# Redesigning a minibinder for a bacterial plasmid stabilization protein

An arginine stands out from one strand of the target, a bacterial plasmid stabilization protein. In the starting model, a glutamate, an aspartate and a methionine from a 93-residue minibinder all gathered around it. More arginines and lysines lay nearby, along with a loop bearing a valine.

Target sequence: MYKILIKKSAEKDIDGINEPYLSAIINDIESLKENPRNINVKKLVNKSNEYRLRVGDYRVLFFIEEEEKVIKISRVIHRKDAYK

Starting binder: QELLDLEELLALAEKSRSGALSPDDEATNEAVRRFLEERFGEISFDDPGEEEAAMIRIEHGDRVYPFEFDFRIEGDRLRLLRVEADGKPLSEQ

Here is the predicted structure of the unmutated complex.
Amino acid sequence: MYKILIKKSAEKDIDGINEPYLSAIINDIESLKENPRNINVKKLVNKSNEYRLRVGDYRVLFFIEEEEKVIKISRVIHRKDAYK
Amino acid sequence: QELLDLEELLALAEKSRSGALSPDDEATNEAVRRFLEERFGEISFDDPGEEEAAMIRIEHGDRVYPFEFDFRIEGDRLRLLRVEADGKPLSEQ
């Protein structure tokens, strides 16, 4: 089972998110503990260790430290604010 | 060069939304592959079955179009699974 660490950048993102979206995001982040590569998760193109979890119109960006079994949540952003 | 333009990308997103996108359309798969490689660099095909996502913003005129492309690596080819776009102004979401 993986441990979830939420980086400061993601904590700041989360502070700006209201219900019902916040509860849905938290629940789906918790599901990563048992399966960090579930159907809502895809690896980011040309990244070795970066993933996105899809929660409605939100994207949770995270890294997996496989040897430590740690998931680091880096961002929680609305898809309209996604980078590139 | 035959890179996809905005109109073609929006048409792909519409096909994807309506369920009309065919993962077996090799011309479309190849066009999307080249479009993505132009922006993200060469895509690795060494891990068949891996599913990946690309999230980009496309600016056209005074609008910004957020696109997400979901695809699978199959052999030496990209297989397009989903294209999502929102053509509405971002302030109205």

The structures here were computed, and every change in binding is a prediction rather than a measurement.

That arginine was the target's R52. Nearby, binder A53 made backbone hydrogen bonds with target K43 and V45, while binder F40, I43, A54 and F71 surrounded the V45 side chain. Each step below put one or more substitutions into the binder and compared the result with the running best, initially the starting design.

## Step 1: P66L

Binder P66, on the second strand, rested against target K80. Swapping it for leucine left predicted binding about the same, and the starting design was kept. Leucine touched the same lysine, so its extra bulk apparently added little.

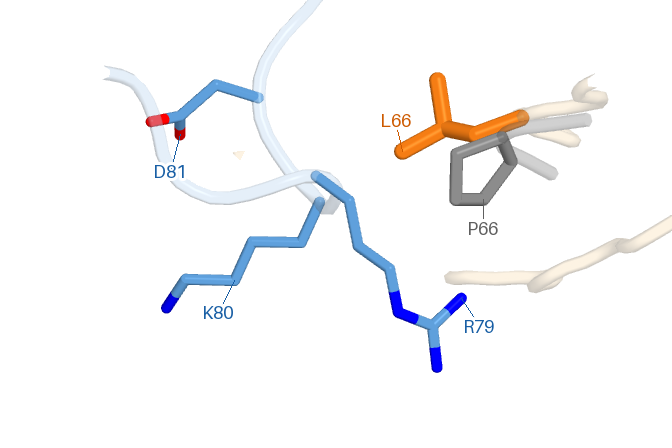
P66L near target R79, K80 and D81, with the old side chain gray, the new one orange and target residues blue. Throughout, dashed lines are the polar contacts of just the one model drawn; the text counts only contacts that most of the models share.

## Step 2: D70L + L90I

On the binder's second strand, D70 lay against target K42 and formed a salt bridge with target R52. Binder L90, in a loop, touched target K80. The variant was predicted to bind far worse, and the model could not place it reliably. Removing a negative charge from between basic side chains is a plausible cause, though L90I may have contributed.

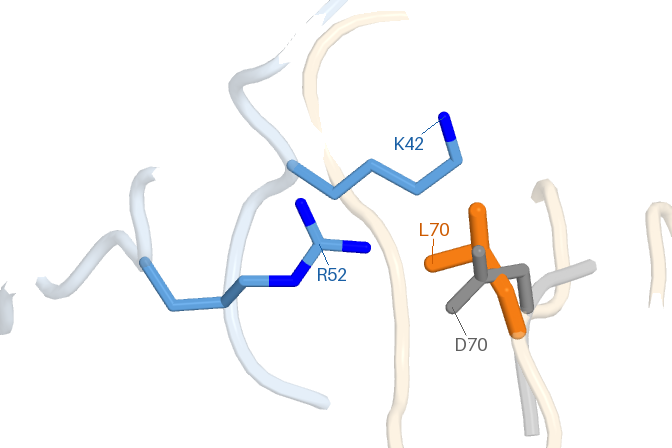
D70L beside target K42 and R52, with the variant laid onto the earlier design's pose.

## Step 3: I43N + M55A

The binder's loop residue I43 leaned on target V45, and M55, on the first strand, leaned on target R52. This pair underperformed in silico, with no trustworthy bound structure. Asparagine is polar and alanine is small, so either could have cost nonpolar contact.

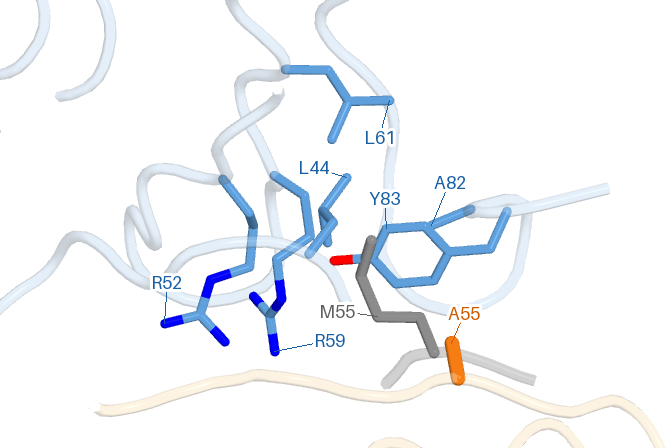
M55A amid target L44, R52, R59, L61, A82 and Y83.

## Step 4: D70W + A85D

Binder D70 sat between target K42 and R52, while A85, on the binder's third strand, only grazed target R79. Computed binding fell sharply, and the binding mode was uncertain. Tryptophan is bulky and cannot form aspartate's salt bridge, which may explain the drop, but A85D was not tested separately.

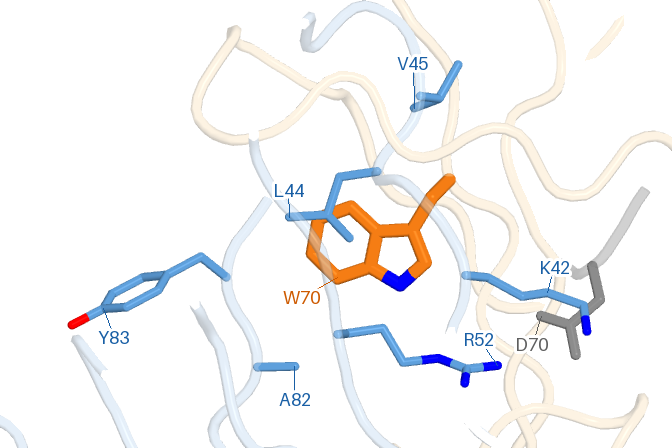
D70W near target K42, V45 and R52, with the variant laid onto the earlier design's pose.

## Step 5: E50D

E50, in a binder loop, just brushed target K43. Shortening it to aspartate was predicted to weaken binding, and no dependable pose emerged. The charge was unchanged, and so faint a contact does not explain the result.

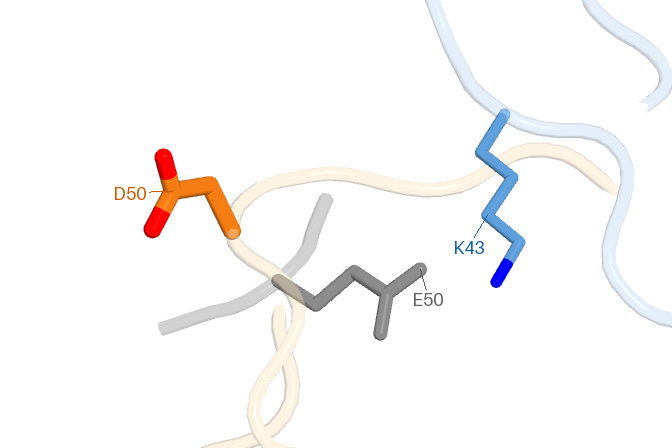
E50D near target K43.

## Step 6: E51R + L90I

Binder E51, on the first strand, lay along target K42 and made a salt bridge to it, while binder L90 met target K80. By the model, the variant was less likely to bind. The arginine still touched K42 but without the salt bridge, and the isoleucine had no consistent partner. Binder E52 also lost its hold on target K43. Setting a positive charge beside these lysines probably hurt, though the two effects cannot be separated.

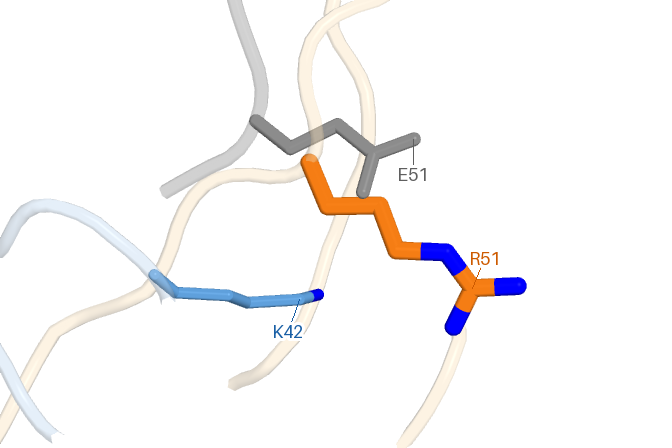
E51R beside target K42.

## Step 7: R57F

R57, on the binder's first strand, made only glancing contact with the target's terminal K84. Phenylalanine here was predicted to bind much worse, and its complex could not be modelled with confidence. A rigid aromatic ring may fit poorly beside the target's tail, but the contacts do not establish that.

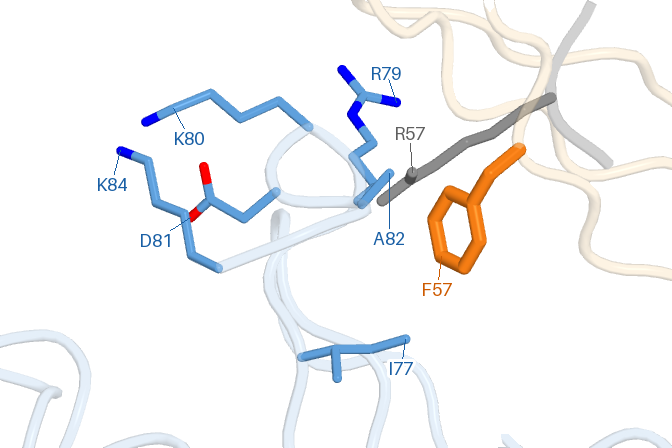
R57F near target I77, R79, K80, D81, A82 and K84.

## Step 8: E42R + Q93L

The binder's loop residue E42 hydrogen-bonded to target N46 through its backbone, and the terminal Q93 had no lasting contact. Computed binding hardly moved, so neither substitution was kept. The arginine retained the bond and the leucine stayed clear of the target. A backbone contact can survive a charge reversal, which likely explains the tolerance.

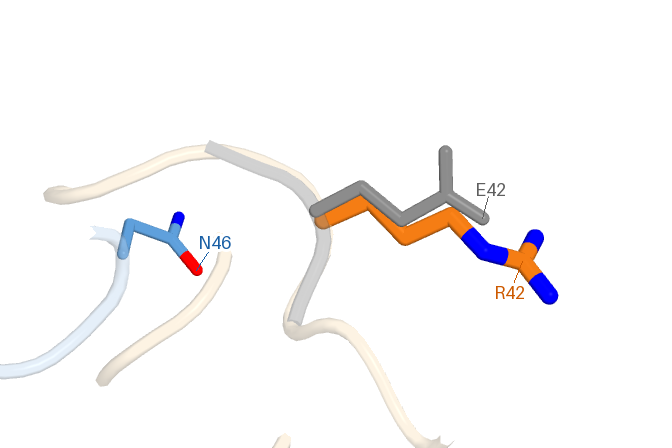
E42R beside target N46.

## Step 9: I43F + E68Y

Binder I43 touched target V45, and E68, on the binder's second strand, formed salt bridges with target R52, R54 and R59. The variant underperformed badly in silico and had no reliable pose. A neutral tyrosine seems a poor replacement for an acid amid arginines, although phenylalanine could also have crowded the valine.

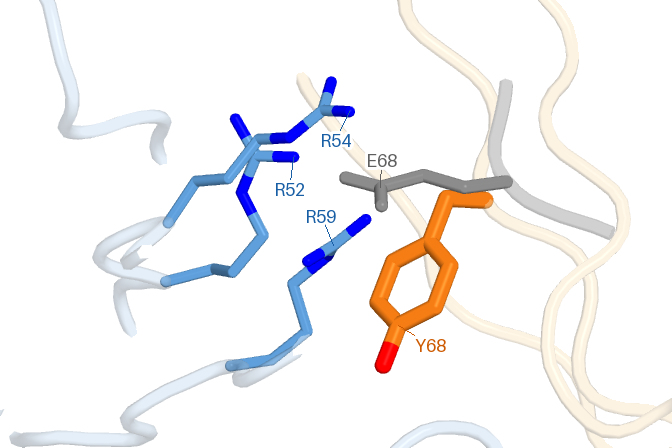
E68Y among target R52, R54 and R59.

## Step 10: E52Q + P66A

Binder E52, on the first strand, lay against target K43 and paired with its charge, while binder P66 met target K80. Together the substitutions were predicted to strengthen binding, and both entered the running best.

Glutamine and alanine kept touching their respective lysines. The salt bridge from position 52 vanished, but binder D46 formed one with target K43, and binder S44 made a backbone hydrogen bond to target N46. The loop may have settled differently, or the strand may have benefited from losing a proline.

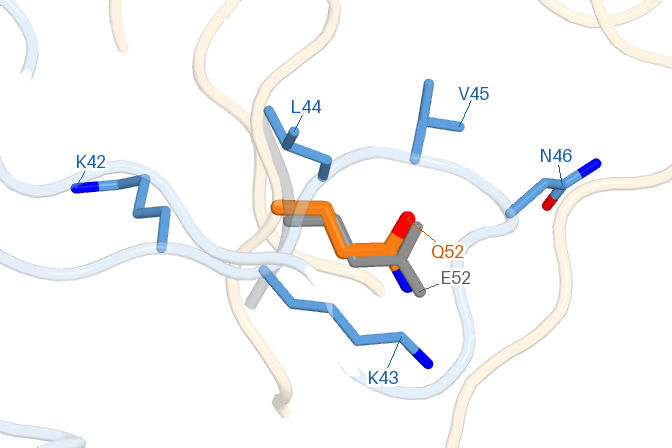
E52Q near target K42, K43, L44, V45 and N46.

## Step 11: I56L + G87S

On the binder's first strand, I56 skimmed target Y83, and G87 on the third had no regular partner. This design outperformed the running best in silico and replaced it. Leucine still only skimmed Y83, and serine found no steady contact. Binder G41 regained a backbone bond to target N46, while the new contacts from binder S44 and D46 disappeared. These shifts offer no clear reason for the gain.

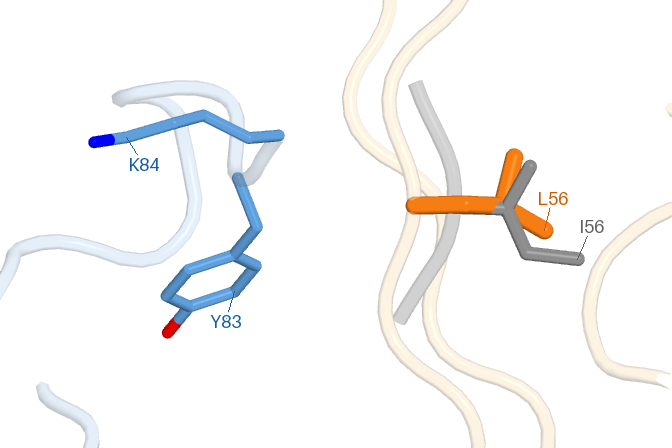
I56L near target Y83 and K84.

## Step 12: R57S

Binder R57 now pressed against target A82 and Y83. With serine in its place, computed binding went up, and the substitution was carried forward.

Serine touched target A82, Y83 and K84 only lightly, but binder L56 gained a backbone-to-backbone hydrogen bond with Y83, and binder A66 reached A82. A small side chain probably let the target's tail come closer, which would also fit the poor prediction for phenylalanine.

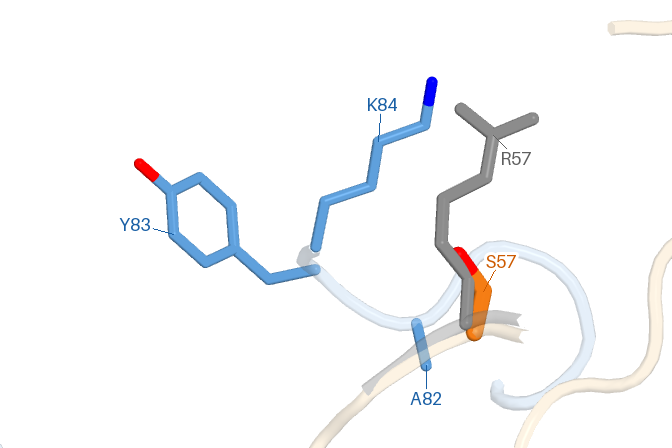
R57S near target A82, Y83 and K84.

## Step 13: F67L

F67, on the binder's second strand, had marginal contact with target A82. Leucine was predicted to bind about equally well and was not adopted. It made no steady contact itself. Elsewhere, binder A53 reached target R52 and binder L56 lost its bond to target Y83, among other shifts that may have balanced out.

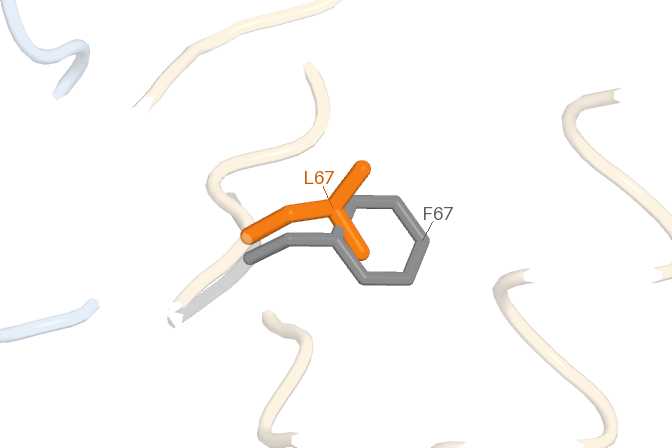
F67L, with no target residue close enough to be drawn.

## Step 14: I43L + K88V

Binder I43 sat against target V45, while K88, on the binder's third strand, touched target K80 and formed a salt bridge with target D81. The model rated this variant far less likely to bind. Leucine only brushed V45 and neighboring N46, and valine kept the K80 contact without the salt bridge. Looser packing and the lost charge pair are both plausible causes.

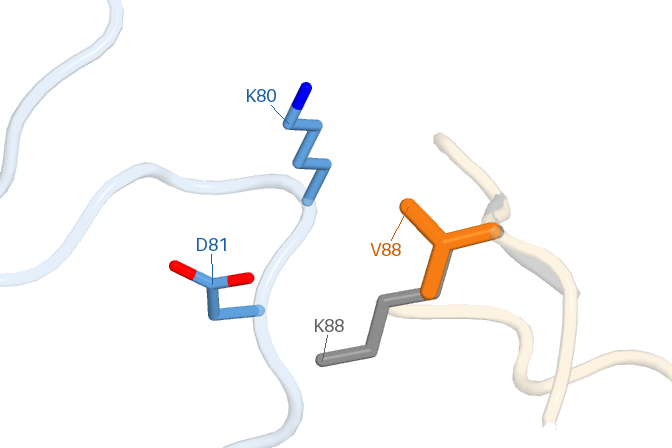
K88V beside target K80 and D81.

## Step 15: L56M

Binder L56 held target Y83 through a hydrogen bond between their backbones. Methionine made no appreciable difference to computed binding, so leucine stayed. The new residue merely grazed Y83, suggesting that this bond was not essential.

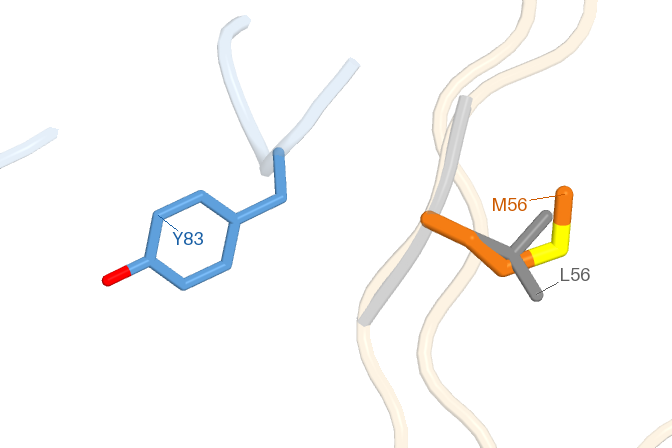
L56M near target Y83.

## Step 16: F40N + A53Y

F40, on the binder's second helix, covered target V45 and made a backbone bond to target N46. Binder A53 touched target K42 and paired with the backbone of target K43 and V45. The substitutions were predicted to weaken binding greatly.

The backbone bonds survived, and asparagine still touched V45. Tyrosine, however, met target L44 and R52 instead of K42, and binder M55 shifted away from target R52 and R59. Crowding by the tyrosine, poorer nonpolar cover for the valine, or both could be responsible.

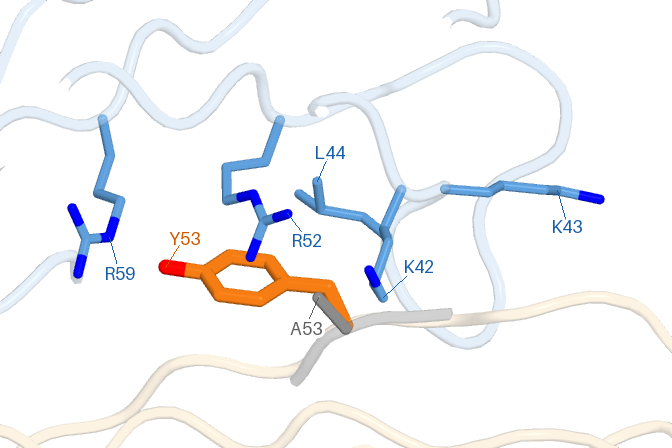
A53Y among target K42, K43, L44, R52 and R59.

## Step 17: D70Y + D86E

Binder D70 touched target K42 and by now had salt bridges to target R52 and R54. Binder D86, on the third strand, paired with target R79 and touched target K80. Computed binding dropped steeply.

Tyrosine offered R52 and R54 hydrogen bonds in place of salt bridges. Glutamate kept the R79 pairing but came near the like-charged target D57. Binder E50 and E51 also lost their salt bridges to target K43 and K42. As with leucine and tryptophan, the missing charge at binder position 70 is a likely factor, though never isolated.

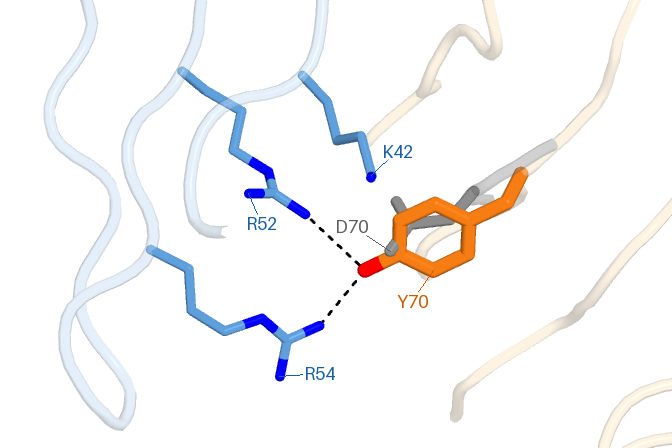
D70Y beside target K42, R52 and R54.

## Step 18: Q52E + S57E

Binder Q52 rested on target K43, and binder S57 lightly touched target A82, Y83 and K84. The double glutamate variant was predicted to bind worse. Binder E52 recovered its salt bridge to K43 as binder E50 lost its own, while binder E57 pressed on A82 and the backbone bond to Y83 disappeared. The added charge seems only to have changed K43's partner, and the longer side chain at 57 may have obstructed the tail.

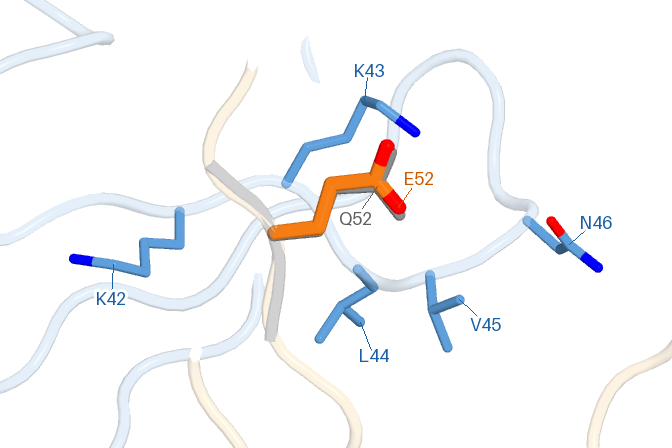
Q52E near target K42, K43, L44, V45 and N46.

## Step 19: R39Q + E50D

R39, on the binder's second helix, had no stable contact, while binder E50 now lay against target K43 in a salt bridge. The pair outperformed the running best in silico, and both were kept.

Glutamine hydrogen-bonded to target K84 through both backbone and side chain. Aspartate lost touch with the target, and binder M55 left target R52 and R59. Since E50D alone had underperformed in the starting design, the new bonds to K84 are the more tempting explanation, but R39Q was never tried by itself.

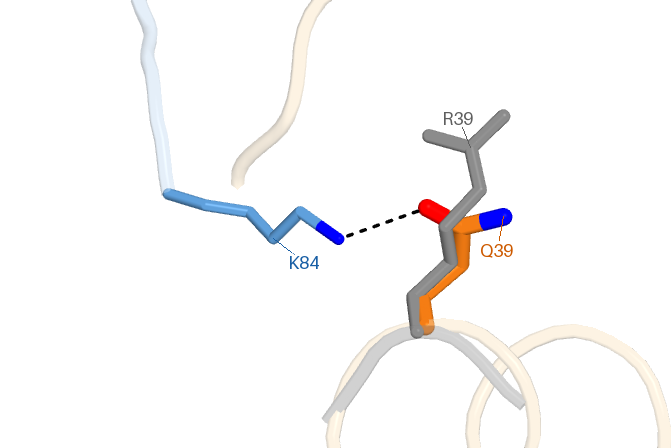
R39Q beside target K84.

## What this target wants

The best design overall carried R39Q + E50D + E52Q + I56L + R57S + P66A + G87S. It was predicted to bind far better than the start, with a confidently modelled interface.

Final binder: QELLDLEELLALAEKSRSGALSPDDEATNEAVRRFLEEQFGEISFDDPGDEQAAMLSIEHGDRVYAFEFDFRIEGDRLRLLRVEADSKPLSEQ

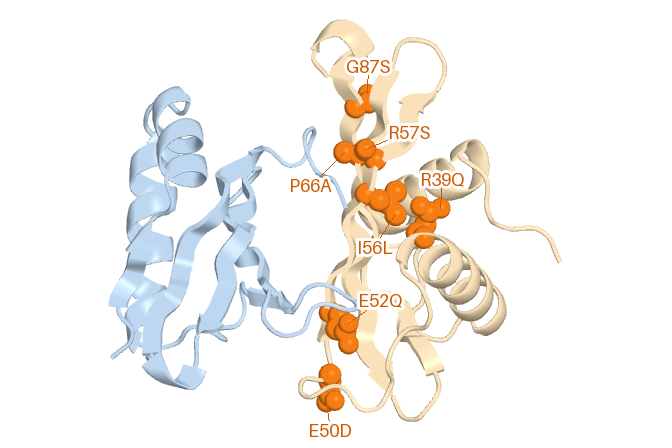
The final complex, with the target pale blue, the binder pale orange and side chains that differ from the start as orange spheres.

The predictions favor acids facing the target's basic surface: binder E68, D70 and E84 against target R52, R54 and R59, binder E51 against target K42, and binder D86 against target R79. Binder K88 supplies the opposite charge for target D81. More acid was not always better, as the best design had neutral glutamine beside target K43.

They also favor keeping binder F40, I43, A54 and F71 around target V45, with a small A53 pairing along the backbone and binder residues 40 to 42 bonding to target N46. Binder M55 provides nonpolar contact with target L61 and A82. Near the target's tail, the model prefers a small serine at binder position 57 and a hydrogen-bonding glutamine at 39.

The clearest thing to avoid, by these predictions, is an aromatic ring at binder position 57. Removing the acids at 51, 68 or 70, replacing I43 or K88, and enlarging A53 also look risky, although each was tried only alongside another substitution.